Side-chain changes in a minibinder against ribosomal protein uL16

The site on large ribosomal subunit protein uL16 from Nitratidesulfovibrio vulgaris posed a problem of mixed chemistry. Aromatic rings, prolines and isoleucines lay among charged side chains and exposed backbone, so a binder had to cover nonpolar surface without stranding polar groups. A 70-residue minibinder met this site with two helices. All structures were modelled, and every effect on binding is a prediction rather than a measurement.

Target sequence: MLSPRKVKFRKWQKGRNKGVATRGATVAFGDIGLKAIEHGKLTSQQIEAARIAMMRHIKRGGKVWIRIFPDRPVTAKPLETRQGSGKGSPVGWCAPVKPGRVLYEIKGVSLELAKEALTRAAHKLPVKTVIVVREGV

Starting binder sequence: MSLEAQIDEVFAQMMQVEAEFRREAKALGGKNKKATEELFREKSKIFEPLYRKYKRLFKLLSEQMEREAQ

A model of the two together, with the target as the first chain:
Amino acid sequence: MLSPRKVKFRKWQKGRNKGVATRGATVAFGDIGLKAIEHGKLTSQQIEAARIAMMRHIKRGGKVWIRIFPDRPVTAKPLETRQGSGKGSPVGWCAPVKPGRVLYEIKGVSLELAKEALTRAAHKLPVKTVIVVREGV
Amino acid sequence: MSLEAQIDEVFAQMMQVEAEFRREAKALGGKNKKATEELFREKSKIFEPLYRKYKRLFKLLSEQMEREAQ
């Protein structure tokens, strides 16, 4: 192309992944959900793998909401350049998470089946989680 | 098409774009950082509007549920 503009992807600022979640902290759409209890980053691949694990378990009749979204670019350096300076190349997108953030919700299946599905999803994720039930009536 | 169906469709489109980026970046073999950055920029032009739409659809769904609960 002629003179392409220099394109920057948004960097994740160090320190922003602190504290507890203030948004998306309660089950809002389903009956039960999976909530992060530690800080971390979920790659788009991990998010999809957890979704597939849940869907495979519940098969039909249920609805899953994915409340976490990989909207941050991720970079990685080649192995031979593991110094602390210099930029890596983009490798994809991730979602930073804080403790208290609801990641997935399920509706339309028994509570027991939903818990099993969420447990399988949790095994695909790099952060510890707990299962939470929608508040109130 | 329902908001829930639109949410599912947009998510699938986003995952397809991400998978395409990973596959095409692998084909570049890591030999050309500039080419990988250009590829990411091109995929981001598709990915970013999808993720904004996904978030907007969730907001619309929340508003719909509030109205129906009234």

Each mutant was compared with its parent, the best design up to that point. Tyr54Trp in the binder was expected to lower affinity for the target. On the second helix, tyrosine had hydrogen-bonded to the backbone of target Ile66 and rested against Phe69. Tryptophan spread across target Arg67, Ile68 and Phe69 but gave up that bond, a possible cost. The change was discarded.

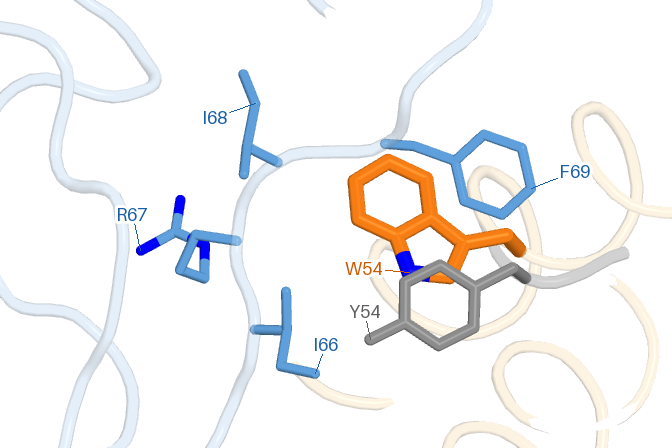
Tyr54Trp beside target Ile66 to Phe69, with the old side chain gray, the new one orange and target residues blue. Each close-up shows one of several predicted models, with close polar atoms joined by dashes; some don't hold up in repeat predictions, and the text doesn't count them.

Engineered into the parent, Phe11Trp and Glu37Tyr were predicted to tighten binding. On the first helix, Trp11 kept contact with target Ile47 and Ile66, exchanged Arg51 for Pro70, and hydrogen-bonded to Glu48, which phenylalanine could not do. On the second, Tyr37 retained the contact with target Pro90 and added a hydrogen bond to the Gly88 backbone, although binder Glu18 lost its bond to target Ser44. Both rings combined packing with polar bonding, but neither could be credited alone. Both were carried forward.

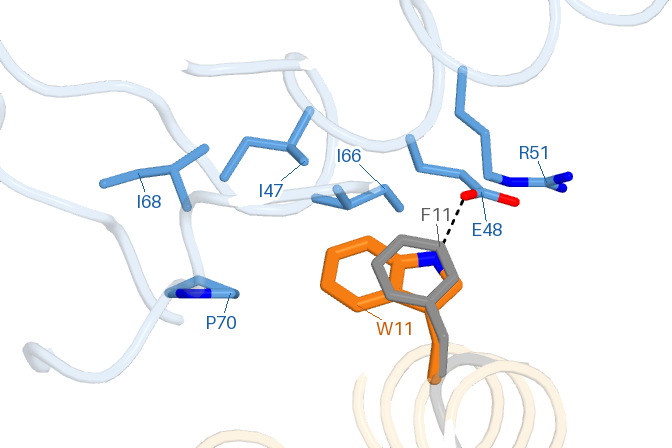
Phe11Trp among target Ile47, Glu48, Arg51, Ile66 and Pro70.

Applied to this parent, Tyr54Trp and Ser62Glu were computed to disfavor binding. Glu62 stayed against target Phe29 and gained a salt bridge to Arg23, while Trp54 again lacked the bond to target Ile66. The new charge pair apparently did not offset the losses, and both changes were dropped.

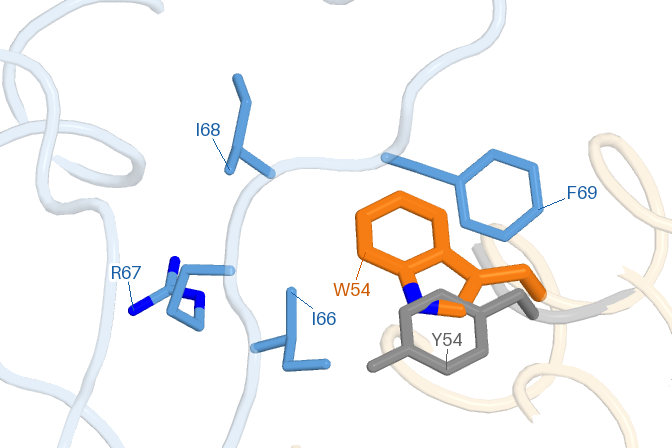
Tyr54Trp with target Ile66, Arg67, Ile68 and Phe69.

Lys33Arg and Lys55Arg in the binder's second helix were expected to leave affinity intact. Arg33 hydrogen-bonded to the backbone of target Lys87, which lysine had only grazed. Arg55 reproduced lysine's contact with target Phe69 and salt bridge to Asp71, as befitted a conserved charge. The parent was retained.

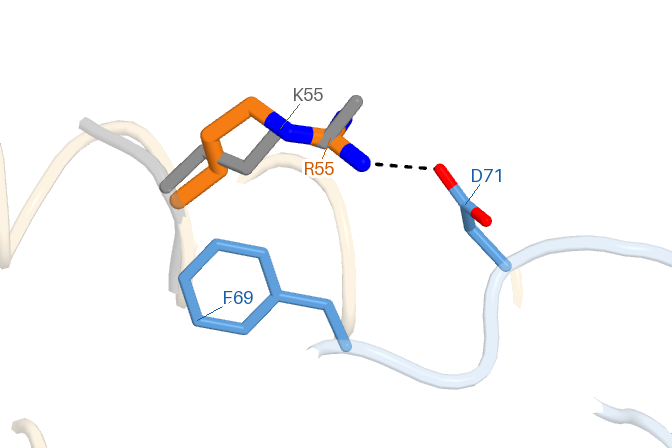
Lys55Arg near target Phe69 and Asp71.

Engineered into the parent's first helix, Met14Ala tightened predicted binding. Methionine had lain against target Pro70, whereas alanine met Phe69. Binder Trp11 also reached target Phe69, and binder Glu18 moved its hydrogen bond from target Gln45 back to Ser44. The smaller side chain may have let its neighbours settle more closely. This mutant became the parent.

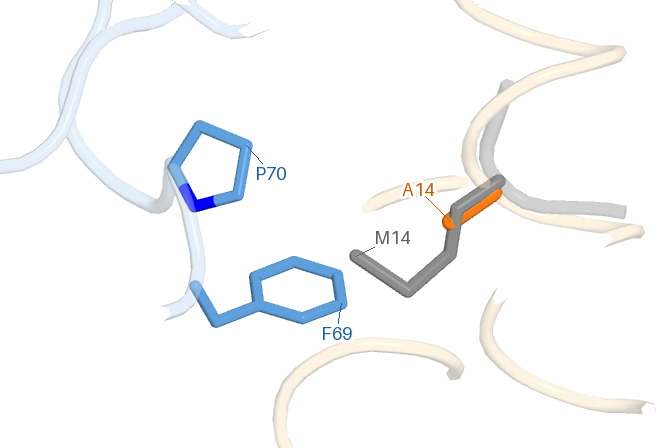
Met14Ala beside target Phe69 and Pro70.

Applied to the parent, Phe21Arg and Phe47Lys were predicted to disfavor binding. The two rings, one from each helix, had together covered target Pro90 to Trp93, Phe69 and Pro70. Arg21 bonded to the backbone of target Val91, and Lys47 to that of target Pro70, but their packing no longer included Pro90, Gly92 or Pro70. Flexible, charged chains probably suited this nonpolar surface less well, and neither was kept.

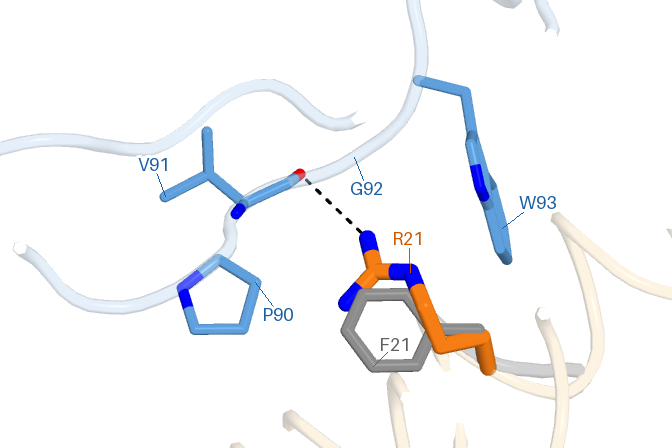
Phe21Arg against target Pro90 to Trp93, with the old binder laid onto the new pose.

Glu4Trp, near the binder's amino terminus, was expected to leave affinity unchanged. Tryptophan kept the contact with target Lys63, reached Trp65 and bonded to the Val64 backbone. Binder Asp8, however, lost its salt bridge to target Lys63, perhaps cancelling the gain. The parent stood.

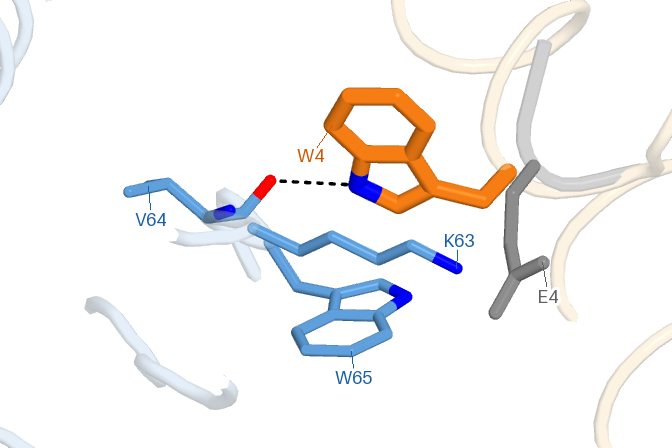
Glu4Trp with target Lys63, Val64 and Trp65.

Introduced into the parent, Tyr37Gln preserved modelled binding. Glutamine still touched target Pro90 but made no bond to Gly88, which suggested that both ring and bond were dispensable in this setting. Tyrosine was retained.

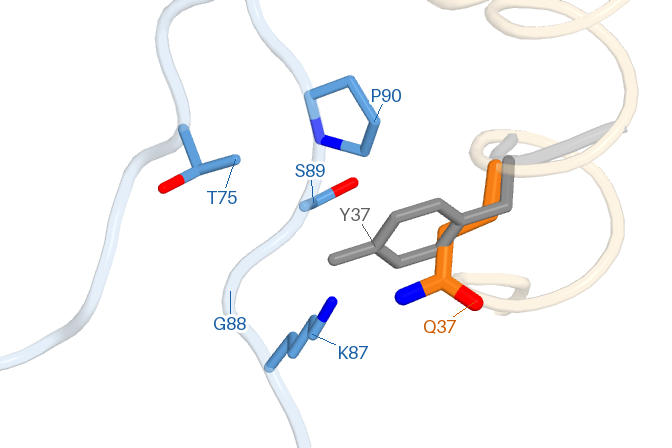
Tyr37Gln near target Thr75 and Lys87 to Pro90.

Applied to the parent, Glu66Thr was computed to be binding-neutral. Neither side chain made a lasting contact with the target from this position, late in the second helix, and the change was not adopted.

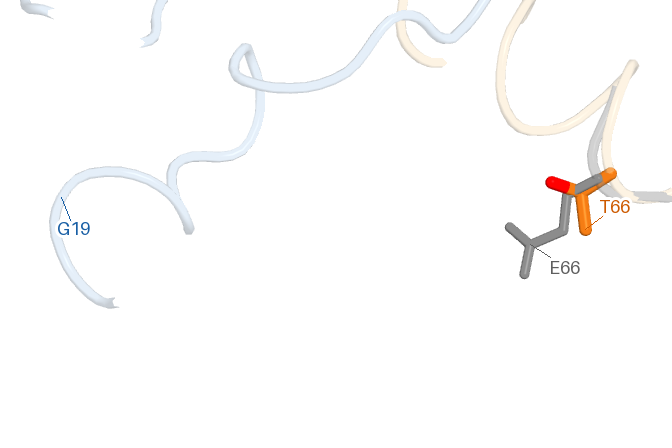
Glu66Thr shown with target Gly19.

Glu18Ser and Leu61Ala in the binder were expected to leave affinity intact. Serine maintained the hydrogen bond to target Ser44 and the contact with Trp93, while Ala61 met target Trp65 where leucine had met Phe29. The shorter side chains seemed sufficient, but did not displace the parent.

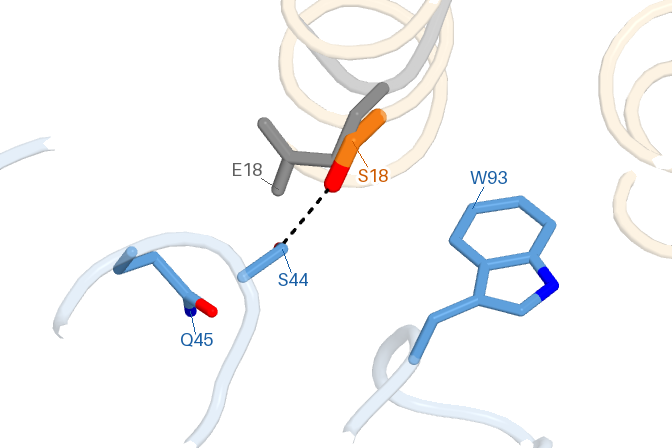
Glu18Ser beside target Ser44, Gln45 and Trp93.

Engineered into the parent, Lys33Glu was predicted to preserve binding. The charge reversal traded a hydrogen bond to the backbone of target Lys87 for a salt bridge to Arg82, plausibly an even exchange. Lysine was kept.

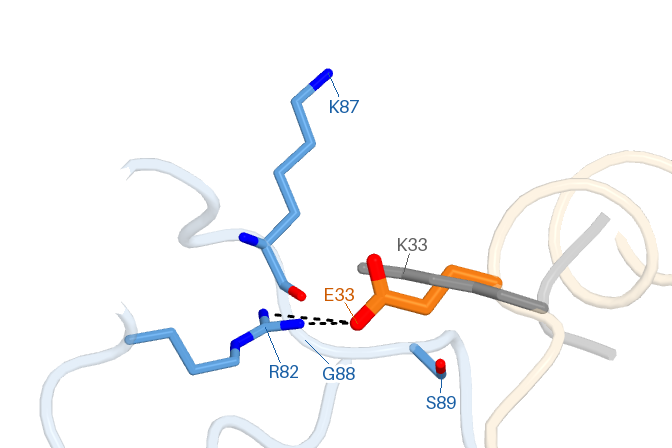
Lys33Glu near target Arg82 and Lys87 to Ser89.

Applied to the parent's second helix, Tyr51Asn was neutral for computed binding. Asparagine stayed against target Phe69 but lost tyrosine's hydrogen bond to Asp71. Binder Lys55 formed a salt bridge with that aspartate and may have compensated. The parent was unchanged.

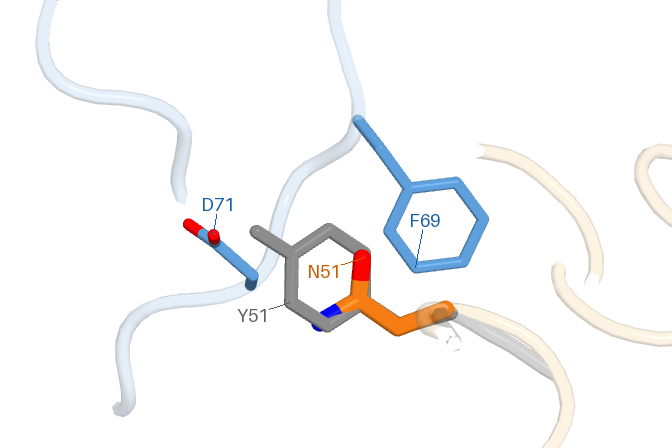
Tyr51Asn with target Phe69 and Asp71.

Lys33Trp in the binder was expected to have little effect on affinity. Tryptophan lost the bond to target Lys87 and merely brushed Ser89, implying that this position contributed little. The change was set aside.

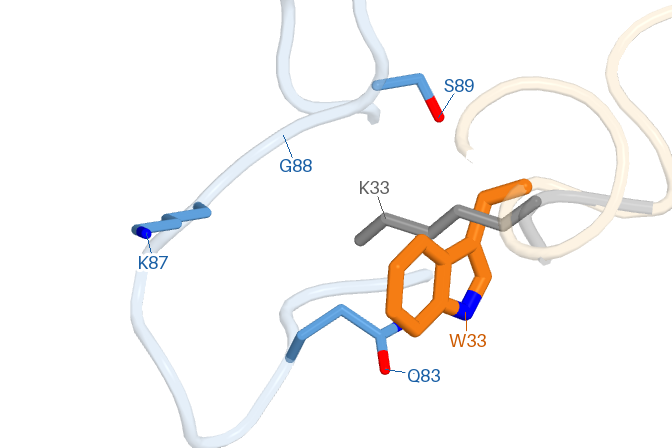
Lys33Trp near target Gln83 and Lys87 to Ser89.

Built into the parent, Phe47Tyr preserved predicted binding. The ring still lay against target Phe69 and Trp93, while a backbone hydrogen bond replaced its packing with Pro70. The hydroxyl brought no evident advantage, and phenylalanine remained.

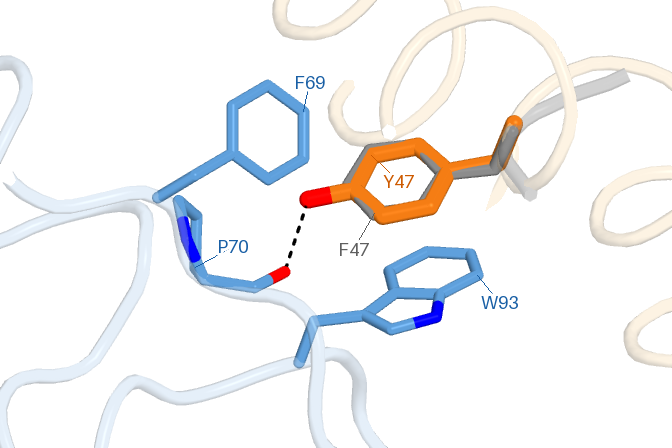
Phe47Tyr among target Phe69, Pro70 and Trp93.

Applied together to the parent, Glu18Gln and Phe47Val were modelled as binding-neutral. Valine scarcely reached target Phe69 and Trp93. Gln18 kept the bond to target Ser44 and added one to the backbone of Pro70, a residue that binder Met15 now also touched. These gains may have balanced the missing ring, but neither change was adopted.

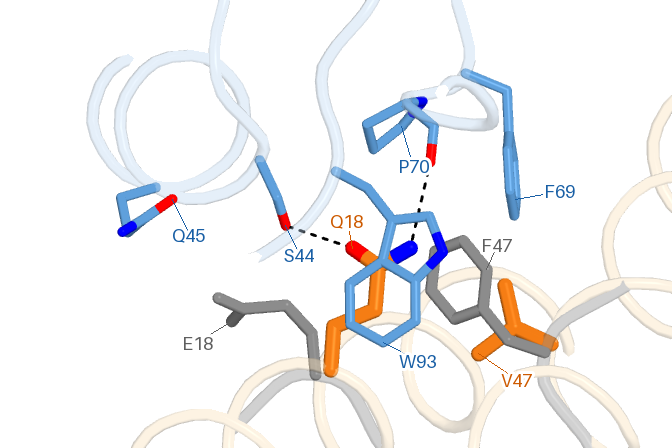
Glu18Gln and Phe47Val with target Ser44, Gln45, Phe69, Pro70 and Trp93.

Asp8Gly in the binder's first helix was expected to leave affinity intact. The salt bridge to target Lys63 vanished without replacement, so the contacts did not explain this tolerance, although exposed charge pairs often contribute little. Aspartate was retained.

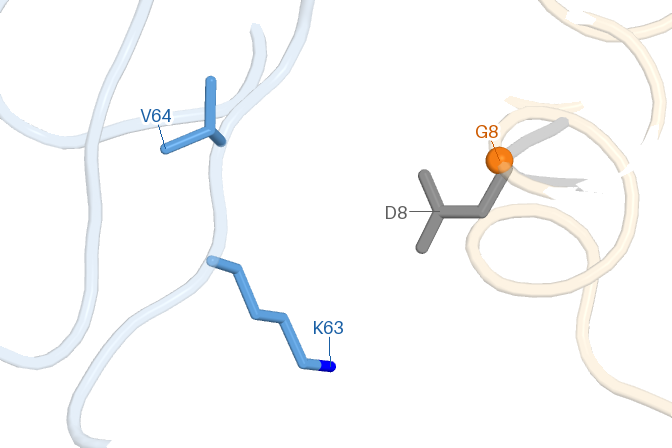
Asp8Gly beside target Lys63 and Val64.

Engineered into the parent's second helix, Thr36Ile and Tyr54Trp were predicted to preserve binding. Isoleucine, like threonine, only skimmed target Ser89 and Pro90. Trp54 again exchanged the bond to target Ile66 for broader packing, and the contacts did not reveal why this was tolerated here. The parent was kept.

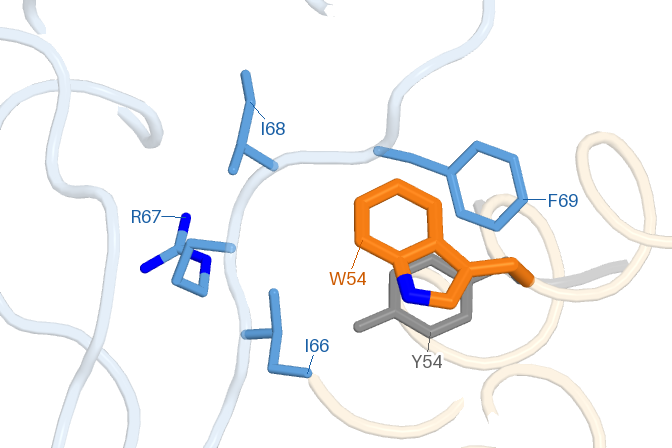
Tyr54Trp against target Ile66 to Phe69.

The best design overall carried Phe11Trp, Met14Ala and Glu37Tyr. It was predicted to bind far better than the starting design, and its interface was modelled with confidence.

Final binder sequence: MSLEAQIDEVWAQAMQVEAEFRREAKALGGKNKKATYELFREKSKIFEPLYRKYKRLFKLLSEQMEREAQ

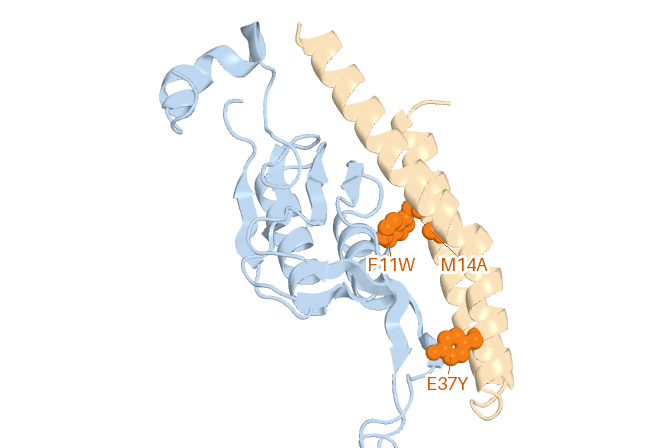
The final complex, with the target pale blue, the binder pale orange and side chains that differ from the start as orange spheres.

Taken together, the predictions favored a largely aromatic binding face. Binder Trp11 covered target Ile47, Ile66, Phe69 and Pro70 while bonding to Glu48, and a small residue was preferred beside it at binder position 14. Binder Phe21, Phe40 and Phe47 surrounded target Trp93, and binder Phe58 met target Phe29 and Trp65, although positions 40 and 58 were never varied. Tyrosine was the safer residue at binder position 54, where it bonded to the target backbone. Binder position 18 accepted each polar side chain tried, all of which reached target Ser44, and position 37 accepted tyrosine or glutamine.

The predictions argued against replacing the rings at binder positions 21 and 47 together with positive charges, and tryptophan at 54 never appeared in an improved mutant. Binder positions 4, 8, 33, 51 and 66 tolerated the changes tried, and added salt bridges at the margins of the site brought no predicted gain in affinity.